# Side-chain swaps in a minibinder against an ArsR family regulator

The target is an ArsR family transcriptional regulator from Hyphomicrobiales.

Target sequence: MKDCIQPPSHDDDRLARQLAALAHPARLHILRALACRRRSCCKDVVAKLPLAQSTVSQHLKVLADAGLVTVDRRRPHSHYQLDRRALDGLVGQLEGFVAACGTADAAADPLAEPKDTSLV

Starting binder sequence: SRDFIGEAQAIYDRAKAIARRLRLPSDIFDDFHGAFMDFVMDLDKAPSKEAAFDDFKREYRRFLRRARAA

Computed backbone of the complex, before any changes:
């Protein structure tokens, strides 16, 4: 009987925090700049944002606190890197969430017969 | 209440203008840029915001010394 109601998981909490961190256009732009391997590409994207550098730093903090960006503080100044493993995990967790929602939709119409359709 | 981030942004803008006007080697301003970004990122967690800002102002004085020597 204990297993009929599942409590919120750490994965759900992390999913929510990471989605909240992505819910800003400037933070998406910053992540794209961090994904760029060429330094000139990264500078150009960040420099084109209409944001003060203090605001950029605050956005980086939000991304780092959500685990989407890593900070290397062993040097005179920090280096920021996109955490690709965290993004891959986020995609997997979101796919699982959506799949569970689709199962709920199928249960809402018990007379509906499943059709062989492509994943789309 | 004191706006340390606003004060630091003003200092940052001055440093950027100096680096451009004097055509400084990029490493001089890039080091200061990193110190600024760390200051803003870490300010909320600082035990003393005044001490953190004093440390940041010391980095600005270091930038000015390097600019004069370049």
């Amino acid at each position: 009987m204990k297993d009929c109601i599942q409590p919120p998981s750490h994965d759900d909490d992390r999913l929510a925090r990471q989605l909240a961190a992505l819910a800003h256009p400037a933070r998406l732009h910053i992540l794209r700049a961090l994904a760029c391997r060429r330094r000139s590409c990264c500078k150009d994207v960040v420099a084109k944002l209409p944001l003060a550098q203090s605001t950029v730093s605050q956005h980086l903090k939000v991304l780092a606190d959500a685990g989407l960006v890593t900070v290397d503080r062993r040097r005179p100044h920090s280096h920021y890197q996109l955490d690709r493993r965290a993004l891959d995990g986020l995609v997997g967790q979101l796919e699982g969430f959506v799949a569970a929602c689709g199962t709920a939709d199928a249960a809402a119409d018990p007379l509906a017969e499943p059709k062989d359709t492509s994943l789309v | 209440s004191r706006d340390f981030i606003g004060e630091a942004q003003a200092i940052y803008d001055r440093a950027k203008a100096i680096a451009r006007r004097l055509r400084l080697p990029s490493d001089i301003f890039d080091d200061f840029h990193g110190a600024f970004m760390d200051f803003v990122m870490d300010l909320d967690k600082a035990p003393s915001k005044e001490a953190a800002f004093d440390d940041f102002k010391r980095e600005y004085r270091r930038f000015l010394r390097r600019a004069r020597a370049a």

All structures and binding outcomes here are computer predictions, not measurements.

## Step 1: D44->L

Swapping D44->L in the binder's second helix weakens predicted binding, so the starting sequence remains the working design. D44 only grazes target K61, and the leucine variant cannot be placed reliably on the target. Losing a negative charge near that lysine may contribute.

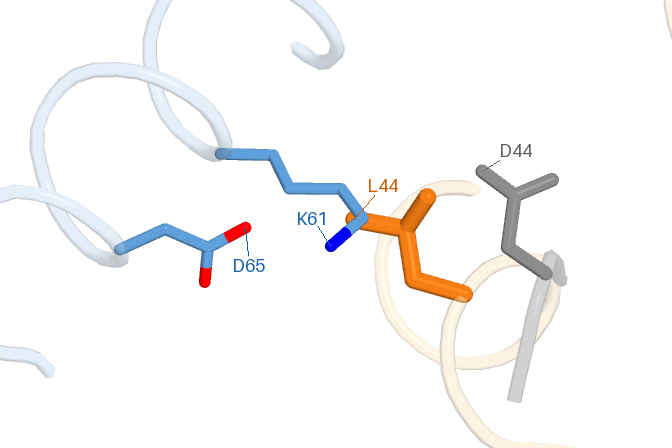
D44->L overlaid on the earlier pose near target K61 and D65, with the old side chain gray, the new one orange and target residues blue. Here and below, any dashes link polar atoms that lie close in one sampled model; the text counts only contacts that most of the models share.

## Step 2: G34->S

With G34->S in helix 2, predicted binding is stronger, and the swap is kept. Glycine has no lasting contact, whereas serine hydrogen-bonds to the backbone of target P76 and S78. Binder D31 also settles against P76. A small hydroxyl side chain appears well suited to the backbone groups available in this target loop.

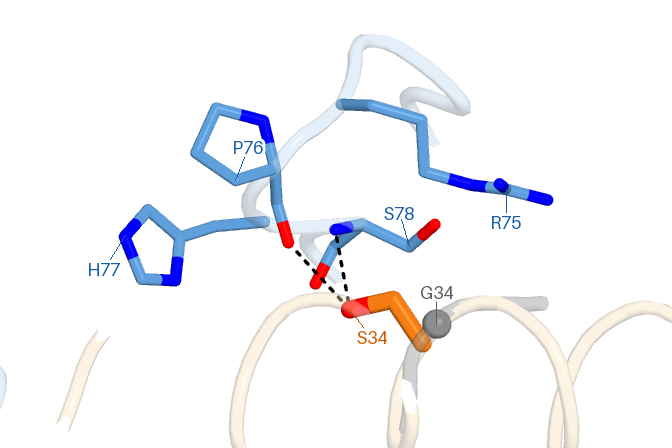
G34->S beside target R75, P76, H77 and S78.

## Step 3: D31->T

D31->T, one helical turn earlier, strengthens predicted binding and joins the working design. The aspartate rests on target P76, while threonine only brushes P76 and H77. Binder S34 gains packing against H77 but loses its hydrogen bond to P76, and binder E59 loses a salt bridge to target R75. These mixed changes do not readily explain the gain.

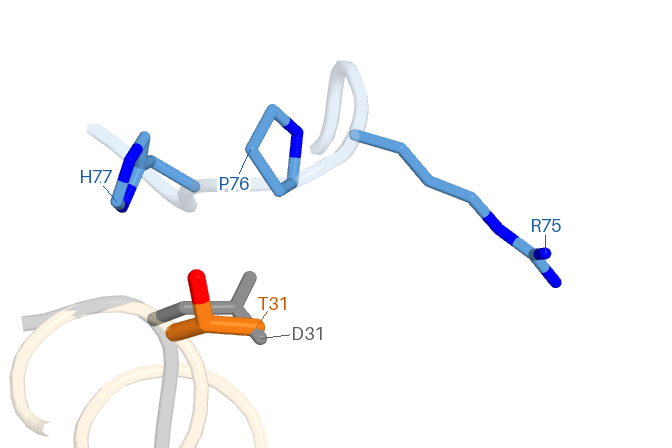
D31->T with target R75, P76 and H77.

## Step 4: D44->L

On the updated design, D44->L gives much weaker predicted binding and is dropped. The aspartate again makes only glancing contact with target K61, yet with leucine no dependable bound arrangement emerges.

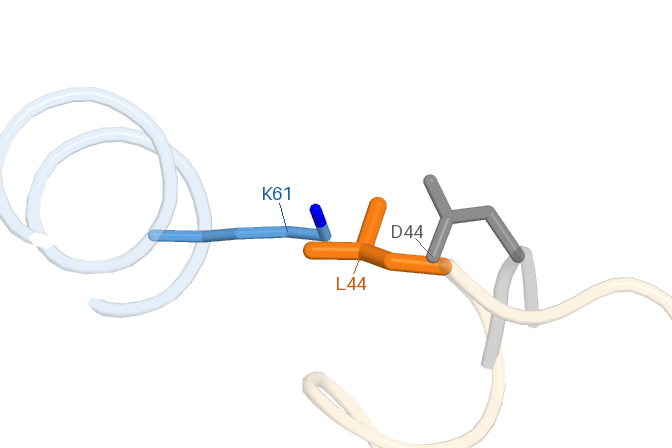
D44->L superimposed on the earlier pose, near target K61.

## Step 5: S34->G

Predicted binding falls sharply with the reversal S34->G, so serine stays. Glycine gives up both the packing against target H77 and the hydrogen bond to the S78 backbone. Together with step 2, this suggests that serine ties helix 2 to the target loop, though glycine's flexibility may also destabilize the helix.

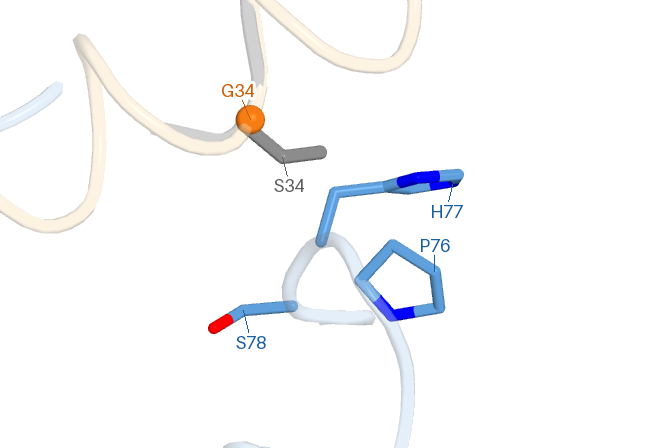
S34->G next to target P76, H77 and S78.

## Step 6: F36->I

The helix 2 swap F36->I makes predicted binding much weaker and is discarded. Phenylalanine lies against Q53 and S54 on a target helix, while the isoleucine variant has no reliable placement. Isoleucine is also hydrophobic, but its shorter, branched shape probably cannot replace the flat ring.

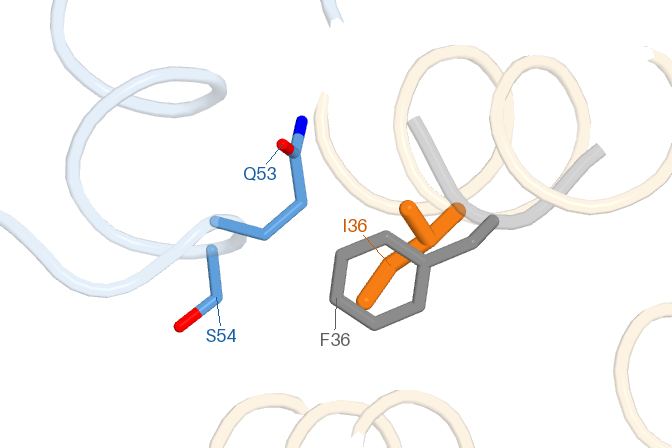
F36->I facing target Q53 and S54.

## Step 7: F36->Y

F36->Y also leaves predicted binding far weaker, and F36 is retained. Tyrosine keeps the ring that meets target Q53 and S54, yet the complex becomes uncertain. The added hydroxyl may lack room or a hydrogen-bond partner, so an aromatic ring alone seems insufficient.

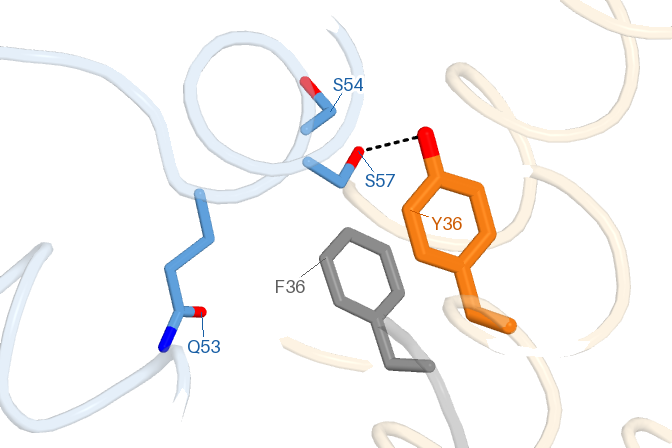
F36->Y with target Q53, S54 and S57.

## Step 8: M41->V

After M41->V in helix 2, predicted binding is much weaker, and the working design is unchanged. Methionine nestles against target L60, K61 and Y80, and its backbone hydrogen-bonds to S57. The valine variant finds no convincing position. Valine is probably too short to reach this patch, and it is less favorable in a helix.

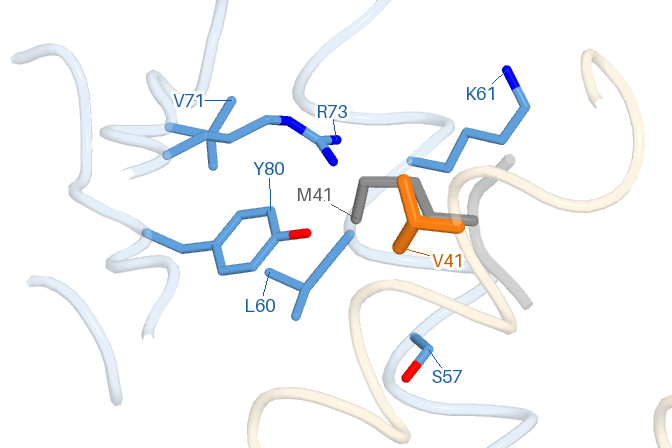
M41->V among target S57, L60, K61, V71, R73 and Y80.

## Step 9: K45->D

The charge reversal K45->D in helix 2 yields stronger predicted binding and is carried forward. K45 has no stable contact in the working design, though in the starting complex it lies near the like-charged target K61. Aspartate forms a salt bridge with K61, and binder M41 now also reaches target V71. Charge complementarity is the likely benefit.

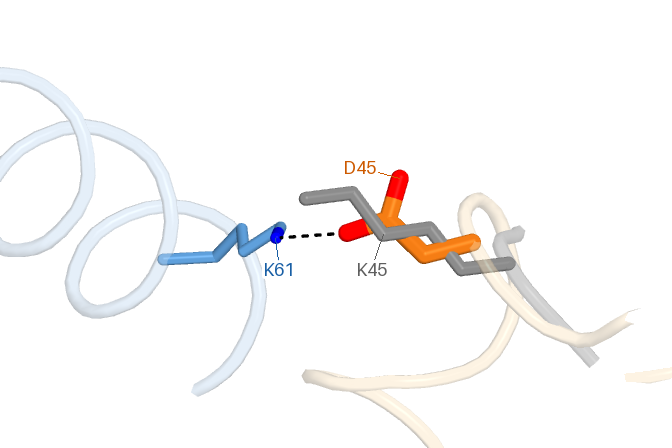
K45->D opposite target K61.

## Step 10: S1->P + T31->E + H33->Q

Together, S1->P + T31->E + H33->Q weaken predicted binding, and the set is not adopted. Position 1, at the binder's N-terminus, engages the target in neither form. In helix 2, E31 rests on target P76, which threonine only skims, and position 33 shifts from target Q53 to C42 and K43.

Binder Y12 gains a hydrogen bond to Q53 and binder D30 packs against K43, but binder M41 loses target Y80. This step alone cannot assign the loss to one swap.

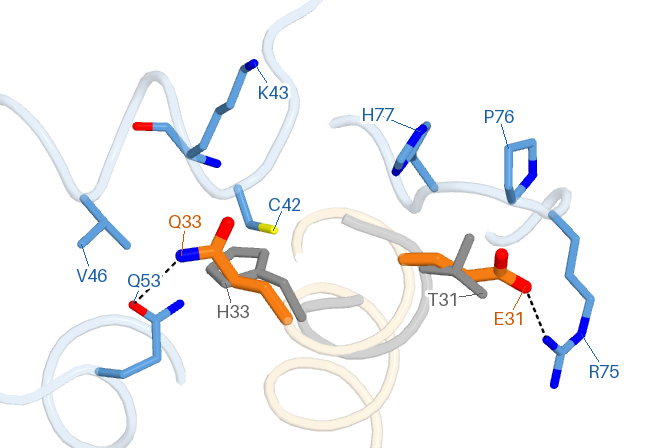
H33->Q and T31->E near target C42, K43, Q53, P76 and H77.

## Step 11: H33->Q

On its own, H33->Q gives weaker predicted binding, so histidine stays. H33 leans on target Q53. Glutamine touches target C42 and Q53 and hydrogen-bonds to Q53, as binder Y12 now does too. The added contacts do not explain the decline, but this swap could account for the result of step 10.

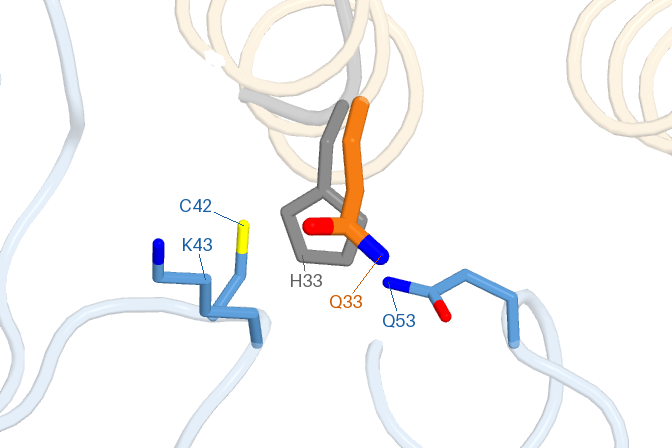
H33->Q beside target C42, K43 and Q53.

## Step 12: D30->N + M41->E + D45->P

Predicted binding is far weaker with D30->N + M41->E + D45->P, all in helix 2, and none is kept. In the working design, D30 forms a salt bridge with target K43 and touches H77, M41 covers target L60, K61, V71 and Y80, and D45 pairs with K61. The variant cannot be positioned with confidence. Removing two salt-bridging charges, putting a charge on a largely nonpolar patch and placing proline in a helix could each hurt, but their effects are not separated.

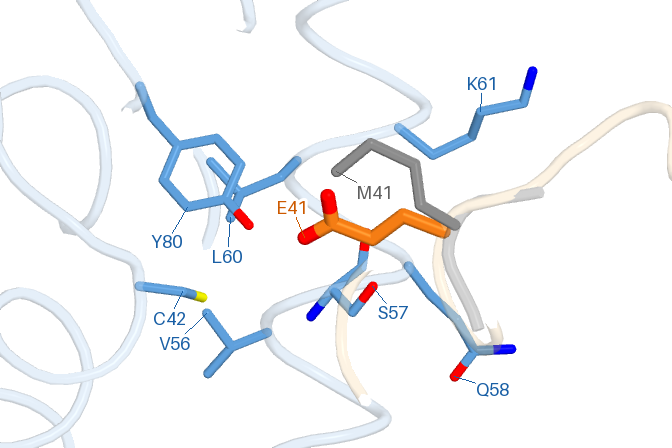
M41->E overlaid on the earlier pose, with target S57, L60, K61 and Y80.

## Step 13: A17->E

A17->E in helix 1 leaves predicted binding about the same, and the working design keeps alanine. Neither residue makes a persistent target contact, which fits a position outside the interface.

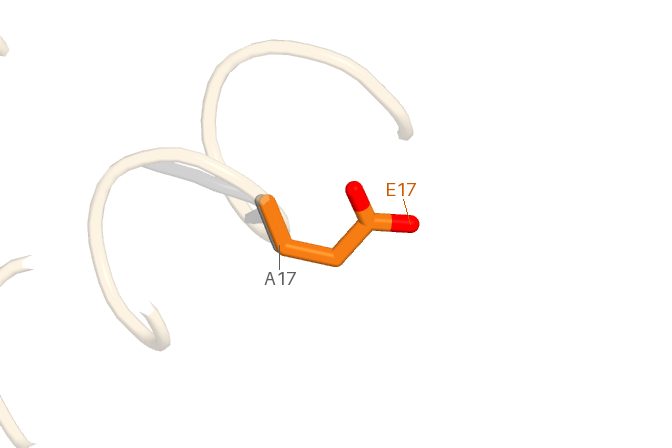
A17->E, with no target residue close enough to be drawn.

## Step 14: D44->L

With D45 now in place, D44->L still makes predicted binding much weaker and is set aside. D44 has no regular target partner here, yet the leucine variant again lacks a reliable bound position. Direct contacts do not account for this.

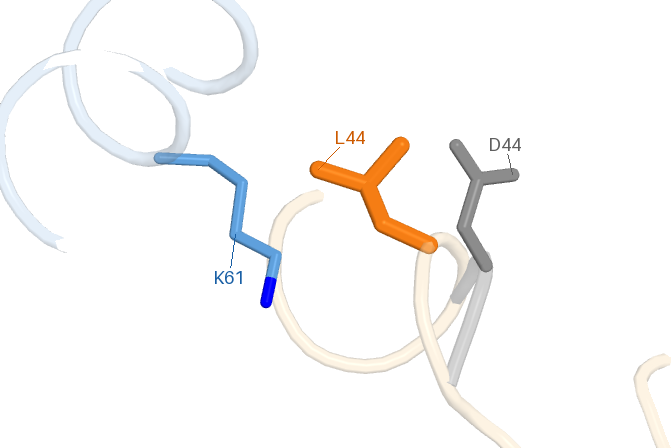
D44->L laid over the earlier pose beside target K61.

## Step 15: M41->Q

Much weaker predicted binding follows M41->Q, so methionine remains. Glutamine hydrogen-bonds to target S57, R73 and Y80 and lies against S57 and K61, but methionine's packing with L60, V71 and Y80 disappears. The salt bridge from binder D45 to K61 is also lost. Taken with the valine result, this suggests that the site needs both reach and nonpolar character.

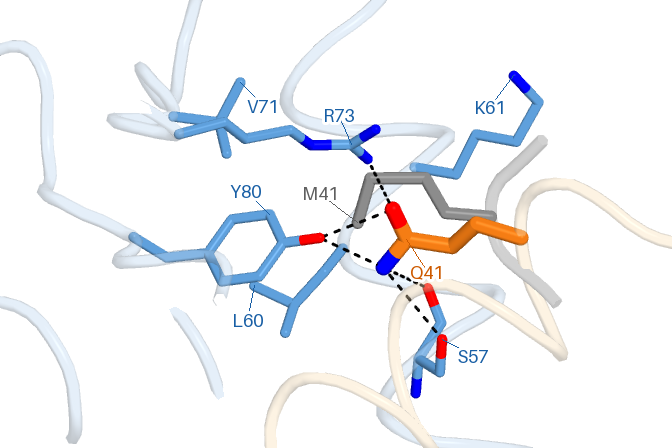
M41->Q surrounded by target S57, L60, K61, V71, R73 and Y80.

## Step 16: Q9->E + T31->E + A69->R

Together, Q9->E + T31->E + A69->R strengthen predicted binding, and all three enter the working design. In helix 1, E9 keeps a hydrogen bond to target S54 and packs against it, while losing glutamine's bond to the S54 backbone. E31 makes fuller contact with target P76 than threonine does. Position 69, in helix 3, has no steady partner on the target before or after. No single swap can be credited, and T31->E also appears in the unfavorable set of step 10.

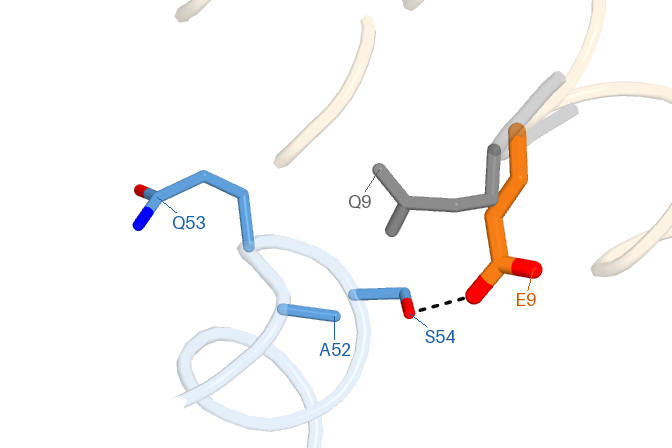
Q9->E near target A52, Q53 and S54.

## Step 17: L22->R + H33->Q + F36->L

The combination L22->R + H33->Q + F36->L is predicted to bind much more weakly and is dropped. Position 22, in helix 1, stays out of the interface. Q33 spreads from target Q53 onto C42 and K43 and adds a hydrogen bond to Q53, while L36 holds Q53 but loses S54. Binder M37 picks up target C42, and binder D38 loses its packing against target R73. Earlier steps make positions 33 and 36 plausible causes, though their shares are unknown.

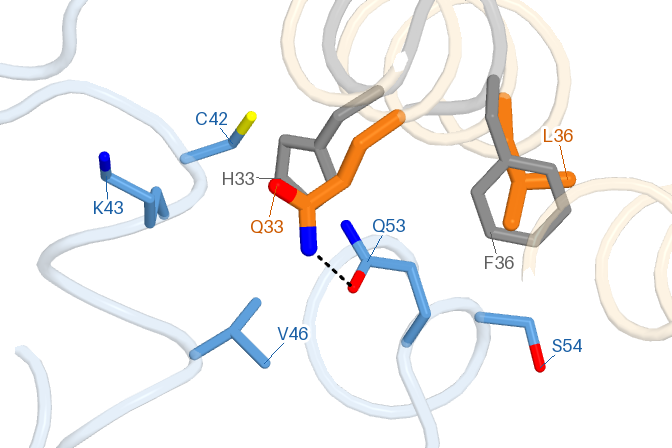
H33->Q and F36->L with target C42, K43, V46, Q53 and S54.

## Step 18: D44->L

In this background too, D44->L greatly weakens predicted binding, and aspartate stays. D44 has no consistent target contact, and the variant has no trustworthy placement. The repeated loss may reflect longer-range electrostatics or an effect on the binder's own structure, but the contacts establish neither.

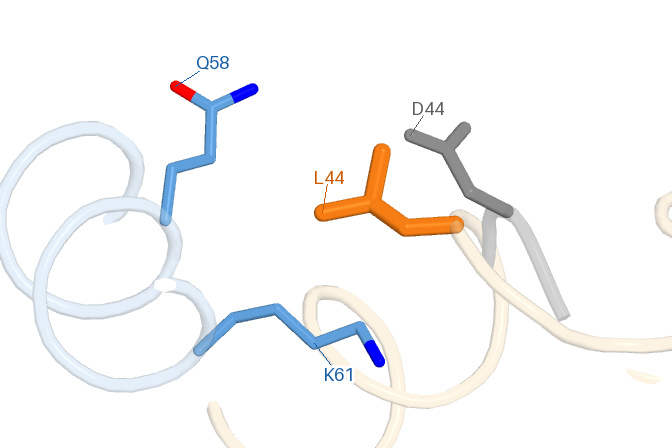
D44->L superimposed on the earlier pose, with target Q58 and K61.

## Step 19: M37->N

Predicted binding becomes much weaker with M37->N in helix 2, and the swap is not kept. Methionine lies across target Q53, V56 and S57, whereas asparagine replaces that packing with hydrogen bonds to Q53 and S57. Binder E9 gains bonds to the backbone of Q53 and S54. Binder M41 moves its backbone hydrogen bond from S57 to K61 and loses V71. As in step 15, new polar contacts seem a poor substitute for methionine's packing.

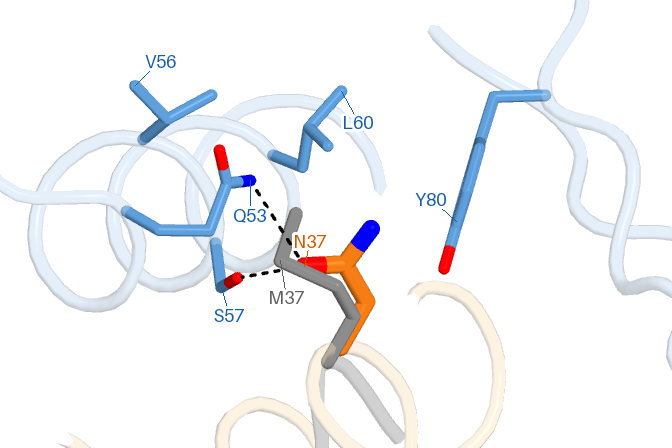
M37->N against target Q53, V56, S57, L60 and Y80.

## The resulting design

The best design is the one from step 16, carrying Q9->E + D31->E + G34->S + K45->D + A69->R relative to the start, with position 31 passing through threonine. Its predicted binding is much stronger than that of the starting binder, and its interface is modelled with confidence.

Final binder sequence: SRDFIGEAEAIYDRAKAIARRLRLPSDIFDEFHSAFMDFVMDLDDAPSKEAAFDDFKREYRRFLRRARRA

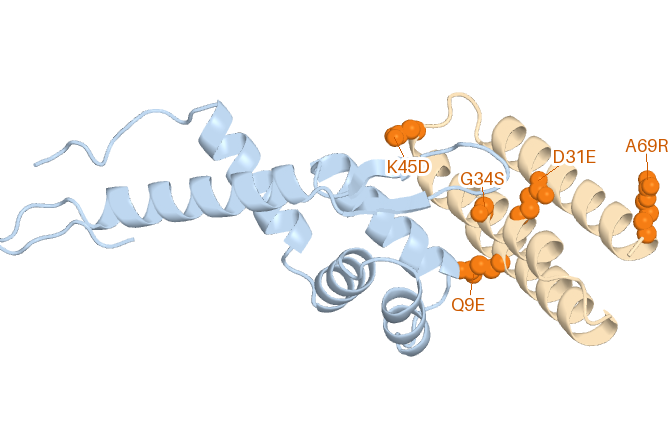
The whole final complex, with the target pale blue, the binder pale orange and side chains that differ from the start as orange spheres.

## What this target wants from a binder

The predictions favor a nonpolar face on binder helix 2, formed by F36, M37, V40 and M41, set against the target helix from Q53 to K61. Phenylalanine is preferred at 36, and long, flexible methionines at 37 and 41, the latter reaching target strand residues V71 and Y80.

Around this core, they favor serine at 34 to bond with the target S78 backbone and an acidic residue at 45 to pair with target K61. Binder D38 and D42 similarly pair with target R73, although neither is varied here. At the edges, binder E9 meets target S54, binder Y12 and H33 meet Q53, and binder E31 meets P76.

The predictions disfavor shorter or polar replacements for the methionines, isoleucine or tyrosine at 36, glycine at 34 and glutamine at 33. They also disfavor leucine in place of D44, despite its scant contact. An added hydrogen bond appears useful where it engages the target loop, but not where it costs nonpolar packing in the core.